The starting design is a 67-residue minibinder that meets its target, a SUKH-3 immunity protein from Cyanophyceae, with three strands and their neighboring loops.

Target sequence: MAVFSEETTTLLYHAEWHESWNIDTTEYKEVLESEGYSIYPTVMNFLSSFGGLHVKYPHKRVPRLEDDFHFNVPEAVANIYPERVKDYSDRVGVPLCIIGESNRVHMVLMMAPEGKVYAGYDEFMVFVGDSGVDAIEALCSGRDLVEIPFIESDG

Starting binder sequence: MTIAELLARPDSEPLTDAEVRLFEDDPRFYRAFLIPEPDDDPNHIPIAYVNAIGGAIRIVRVPRRAR

The binder's Leu34, Ile35, Glu37 and Asp40 gather around Arg64 in a target loop, while its Tyr30 hydrogen-bonds to target Asp67. Binder Pro27, Arg28 and Ile53 rest against Phe124 on a target strand. All structures and binding effects here are computational predictions, which only experiments could confirm.

Each trial mutates the best binder so far, called the parent, and is judged against it.

## Trial 1: F33E/E37G

Binder Phe33, on the first strand, grazes target Leu65, and loop residue Glu37 forms a salt bridge with target Arg64. What happens with F33E/E37G?

Result: The variant is expected to be a weaker binder, and its pose is uncertain. Losing the salt bridge is a plausible cost, though the two mutations cannot be separated here.

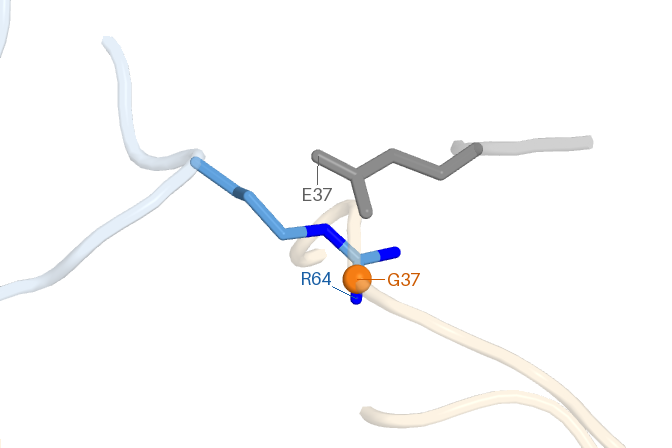
E37G overlaid on the parent's pose near target Arg64, with the old side chain gray, the new residue orange and the target blue. Throughout, dashed lines are the polar contacts of just the one model drawn; the text goes by what most predictions agree on, which may be fewer bonds.

## Trial 2: P46W/A48V

On the binder's second strand, Pro46 and Ala48 only brush target Arg64 and Val62, respectively. How does the added bulk of P46W/A48V fare?

Result: The pair is predicted to destabilize the complex greatly. No reliable pose emerges, so crowding of the target loop and distortion of the binder's strand remain guesses.

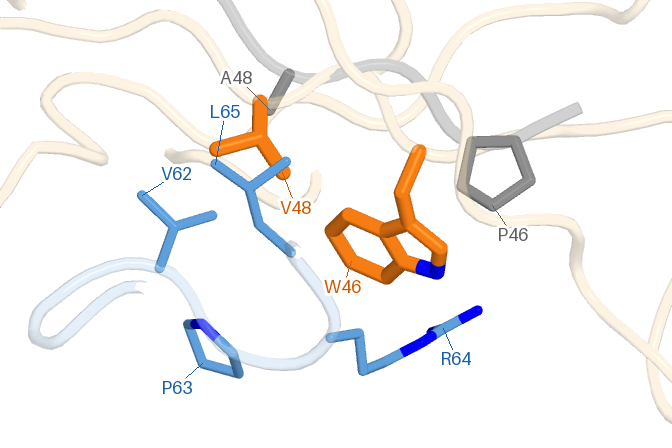
P46W/A48V overlaid on the parent's pose beside target Val62, Pro63, Arg64 and Leu65.

## Trial 3: R28V/A32W

Binder Arg28 reaches from a loop to touch target Phe124 and pair with Glu147, while first-strand Ala32 sits against target Arg104. What does R28V/A32W do?

Result: A weaker binder is expected, with no dependable model of its contacts. Valine cannot form the salt bridge, and tryptophan may be too large for alanine's place.

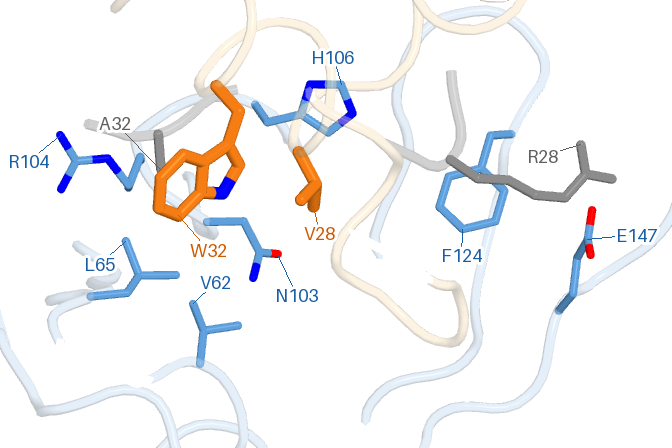
R28V/A32W overlaid on the parent's pose, with target residues including Arg104, Phe124 and Glu147.

## Trial 4: A52S/I53L

In a binder loop, Ala52 contacts target Met107. Its neighbor Ile53 lies against target Phe124 and Leu145, sharing a backbone hydrogen bond with the latter. How does the loop respond to A52S/I53L?

Result: These mutations are predicted to destabilize the complex. The pose is unresolved, but an added hydroxyl or a shifted branch point could fit this nonpolar patch less well.

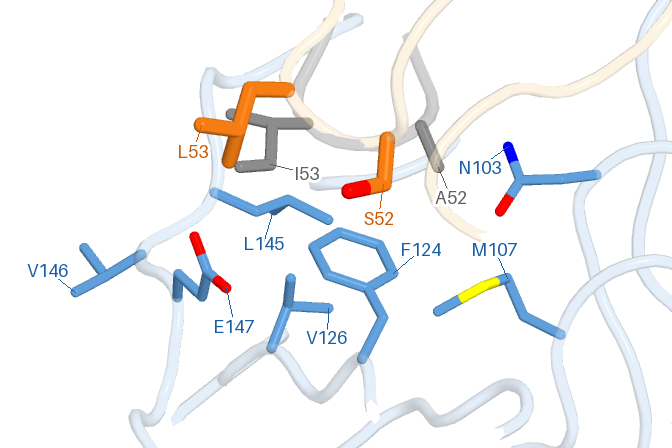
A52S/I53L overlaid on the parent's pose near target Met107, Phe124 and Leu145.

## Trial 5: F29Y

Binder Phe29, on the first strand, makes glancing contact with target His106. What comes of adding a hydroxyl with F29Y?

Result: Predicted stability is essentially unchanged, and the starting design remains the parent. Tyr29 also just skims target His106, which may explain the tie. Elsewhere, binder Ile53 gains contact with target Glu147, and binder Val50 loses target Leu65.

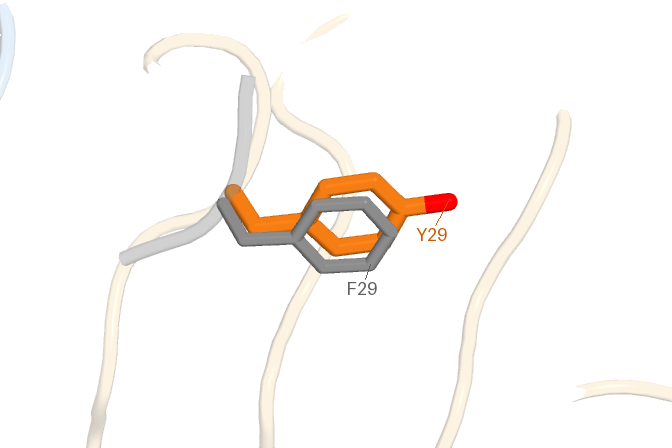
F29Y, with no target residue close enough to draw.

## Trial 6: F29W/I57A

Binder Phe29 lies at the fringe of target His106, and third-strand Ile57 leans on target Val62. What if F29W/I57A enlarges one and trims the other?

Result: This variant is expected to be a stronger binder and becomes the parent. Trp29 still only grazes target His106, and Ala57 hardly reaches target Val62, so the local contacts do not explain the gain. Binder Tyr30 adds a hydrogen bond to target Asn103, perhaps reflecting a small shift in seating.

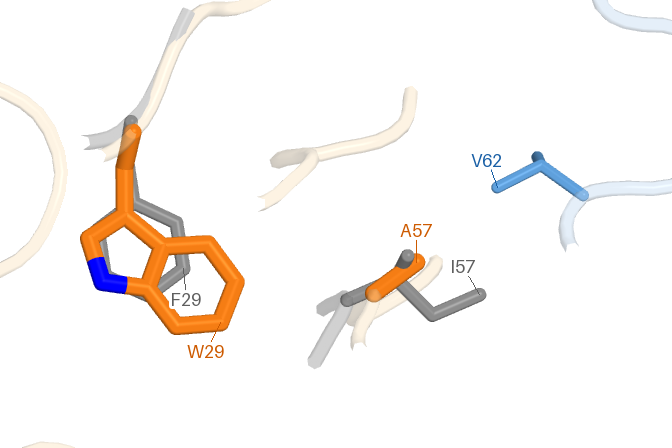
F29W/I57A, shown with target Val62.

## Trial 7: Y30H/I53H

The binder's first-strand Tyr30 now hydrogen-bonds to target Asp67 and Asn103, and its Ile53 nestles against target Phe124, Leu145 and Glu147. How do the histidines of Y30H/I53H compare?

Result: A large destabilization of the complex is predicted, without a trustworthy pose. Histidine may fall short of tyrosine's hydrogen-bond partners, and it is a polar substitute for isoleucine. Either or both could matter.

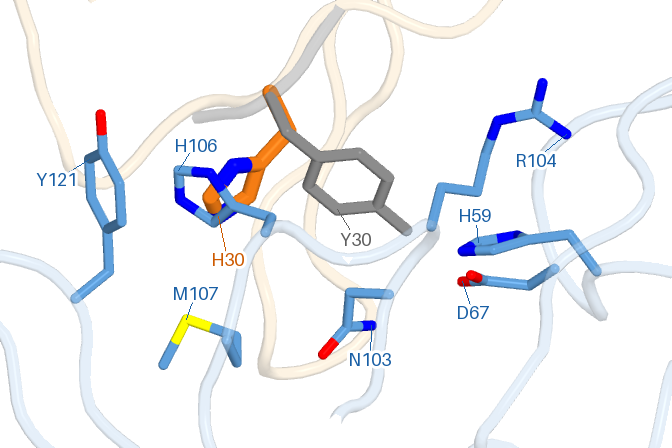
Y30H overlaid on the parent's pose among target residues including Asp67, Asn103 and His106.

## Trial 8: P27G/I35P

Binder loop residue Pro27 rests on target Tyr121 and Phe124, and its backbone hydrogen-bonds to target His106. In another loop, binder Ile35 bonds backbone to backbone with target Arg64. What follows from P27G/I35P?

Result: The variant is expected to be a much weaker binder, and its new contacts are uncertain. Glycine gives up the ring that meets the aromatic residues, while proline at 35 removes a backbone NH and could bend the loop away.

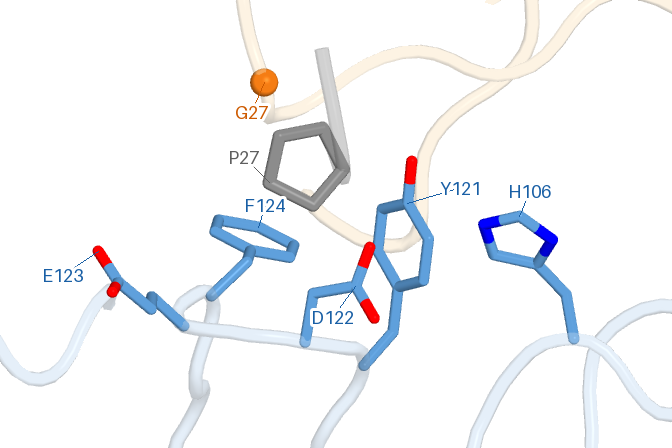
P27G near target His106, Tyr121 and Phe124.

## Trial 9: I35K/D40N

Binder Ile35 lies along target Arg64, and binder Asp40, also in a loop, forms a salt bridge with that arginine. What is the effect of I35K/D40N?

Result: Together they are predicted to destabilize the complex severely. No pose is secure, but adding a positive charge and removing a negative one probably makes this region less welcoming to arginine.

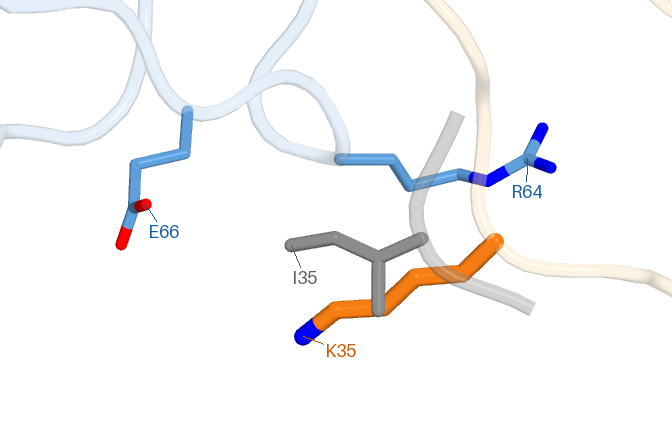
I35K beside target Arg64 and Glu66.

## Trial 10: I53E

Binder Ile53 touches target Phe124, Leu145 and Glu147. What happens when I53E puts a charge there?

Result: A far weaker binder is expected. Although the variant cannot be placed reliably, a carboxylate likely suits neither the hydrophobic surface nor the negative charge of target Glu147. This single mutation shows that position 53 matters to the prediction in its own right.

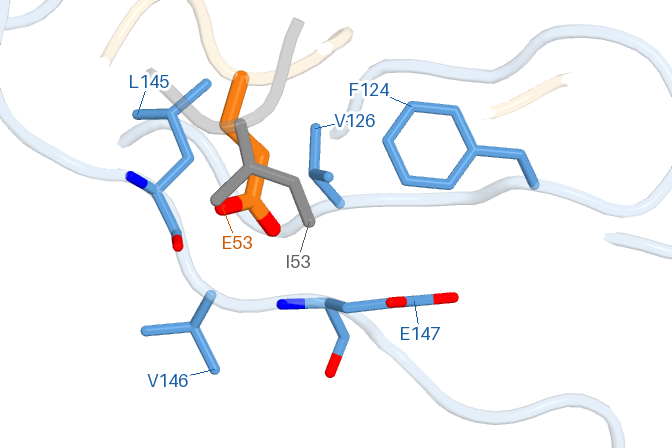
I53E overlaid on the parent's pose near target Phe124, Leu145 and Glu147.

## Trial 11: P27D

The ring of binder Pro27 meets target Tyr121 and Phe124. How does an acid fare there in P27D?

Result: The mutation is predicted to destabilize the complex greatly, leaving the pose in doubt. Aspartate probably makes a poorer partner for aromatic rings, loosens the loop and brings negative charge toward target Asp122.

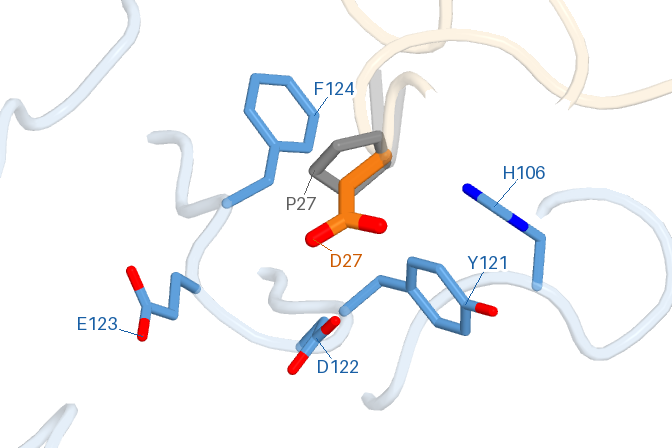
P27D with target His106, Tyr121, Asp122, Glu123 and Phe124.

## Trial 12: A52M

In this parent, binder Ala52 sits against target Phe124. What does the longer nonpolar side chain of A52M bring?

Result: The variant is expected to be a much weaker binder. With no convincing pose the cause is unclear, but a space that fits a methyl group may have no room for methionine.

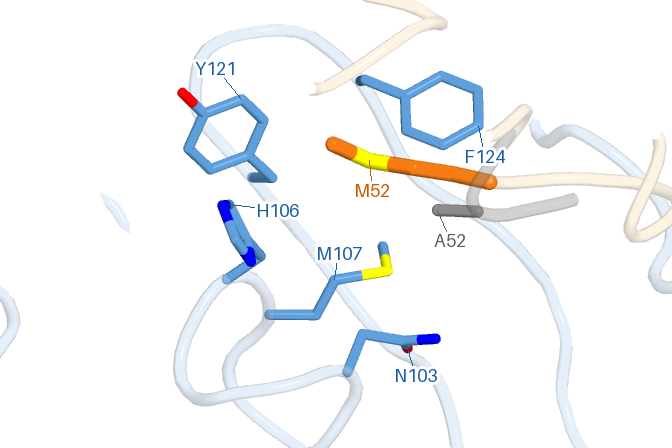
A52M among target residues including Met107, Tyr121 and Phe124.

## Trial 13: G54N

Binder loop residue Gly54 makes only light contact with target Asp144 in this parent. What if G54N gives it a side chain?

Result: The mutation is predicted to stabilize the complex and is carried forward. Asn54 just brushes target Arg61 and Asp144, while binder Val50 loses contact with target Val62. A neutral polar group may suit these oppositely charged neighbors, but the contacts offer no clear explanation.

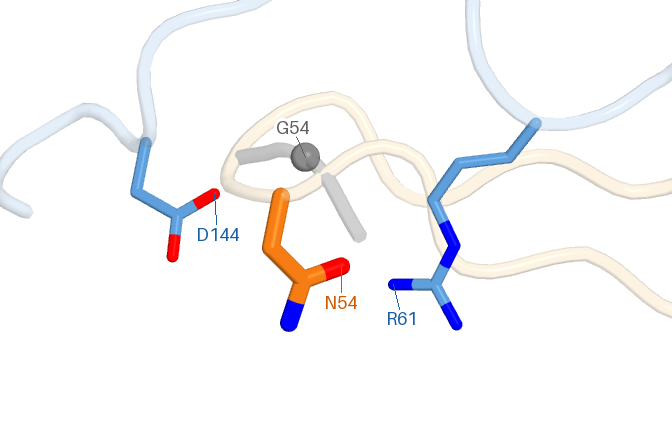
G54N beside target Arg61 and Asp144.

## Trial 14: F33E/A57F

On the binder's strands, Phe33 scarcely reaches target Leu65, and Ala57 grazes target Val62. How does F33E/A57F change things?

Result: A stronger binder is expected, and both mutations join the parent. Phe57 lies against target Arg61, Val62 and Pro63, while Glu33 only skims target Leu65 and Arg104. Binder Val50 regains target Val62 and loses Leu65. The ring's broad contact with the target loop is a plausible reason, though neither mutation is tested alone.

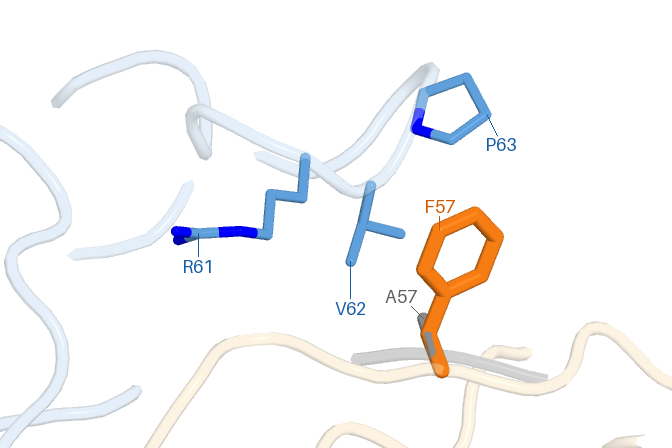
A57F with target Arg61, Val62 and Pro63.

## Trial 15: Y30F/N54D

Binder Tyr30 hydrogen-bonds to target Asp67 and Asn103, and the backbone of binder Asn54 now bonds to target Arg61. What comes of the similarly shaped replacements in Y30F/N54D?

Result: The pair is predicted to destabilize the complex. Asp54 keeps its backbone bond, and Phe30 still touches target His106 but loses its hydrogen bonds. Binder Pro27 loses its bond to target His106, and binder Ala32 and Val50 part from target Arg104 and His59, respectively. The missing hydroxyl is a likely contributor, though the new charge may matter too.

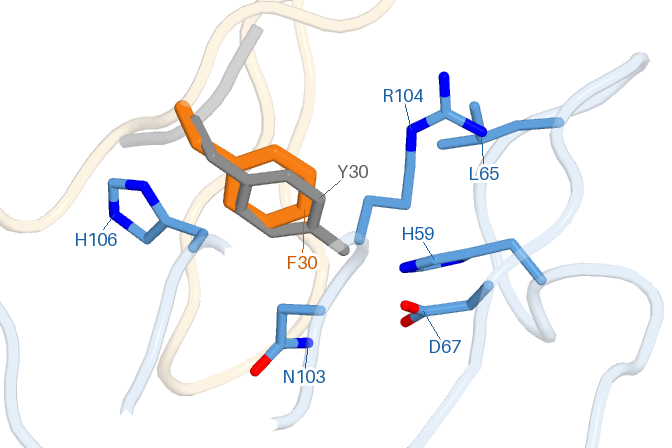
Y30F among target residues including Asp67, Asn103 and His106.

## Trial 16: P27D/L34P

Binder Pro27 rests on target Tyr121 and Phe124, while binder loop residue Leu34 contacts target Arg64 and Leu65. How does this parent take P27D/L34P?

Result: The variant is expected to be a weaker binder and is set aside. Asp27 keeps the aromatic contacts and the backbone bond to target His106, but sits near target Asp122, where repulsion is likely. Pro34 retains only target Leu65. Binder Asp40 loses its salt bridge to target Arg64, and a new backbone bond from binder Pro36 to that arginine apparently does not offset these changes.

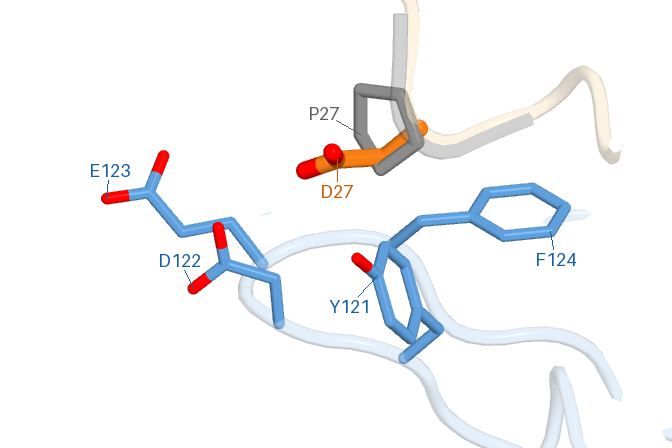
P27D beside target Tyr121, Asp122, Glu123 and Phe124.

## The final design and what the target favors

The best design of the series carries F29W/F33E/G54N/I57F and is expected to be a much stronger binder than the start. Its interface is modelled with confidence, although the binder's own Arg61 sits near the like charge of target Arg64.

Final binder sequence: MTIAELLARPDSEPLTDAEVRLFEDDPRWYRAELIPEPDDDPNHIPIAYVNAINGAFRIVRVPRRAR

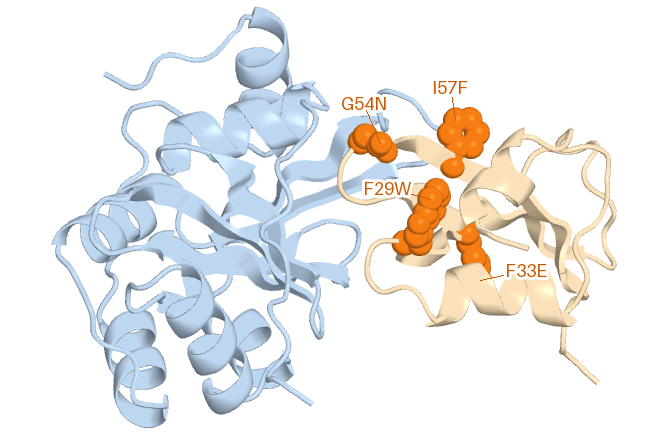
The final complex, with the target pale blue, the binder pale orange and side chains that differ from the start as orange spheres.

Around target Phe124, the predictions favor closely fitted nonpolar binder residues: proline at 27, a small alanine at 52 and isoleucine at 53, with Arg28 pairing with target Glu147. They also favor tyrosine at binder position 30, whose hydroxyl can reach target Asp67 and Asn103.

Around target Arg64, the preferred designs keep the binder's acidic Glu37 and Asp40, the packing of Leu34 and the backbone bonds of Ile35. Phenylalanine at binder position 57 covers the adjoining stretch of target loop, although all this evidence comes from paired mutations. Asparagine is favored over glycine at binder position 54, and peripheral position 29 accepts different aromatic rings.

The predictions argue most directly against acids at binder positions 27 and 53 and bulk at 52. Paired mutations also caution against enlarging 46 and 48 together, dropping the hydroxyl at 30, or making the binder less negative beside target Arg64.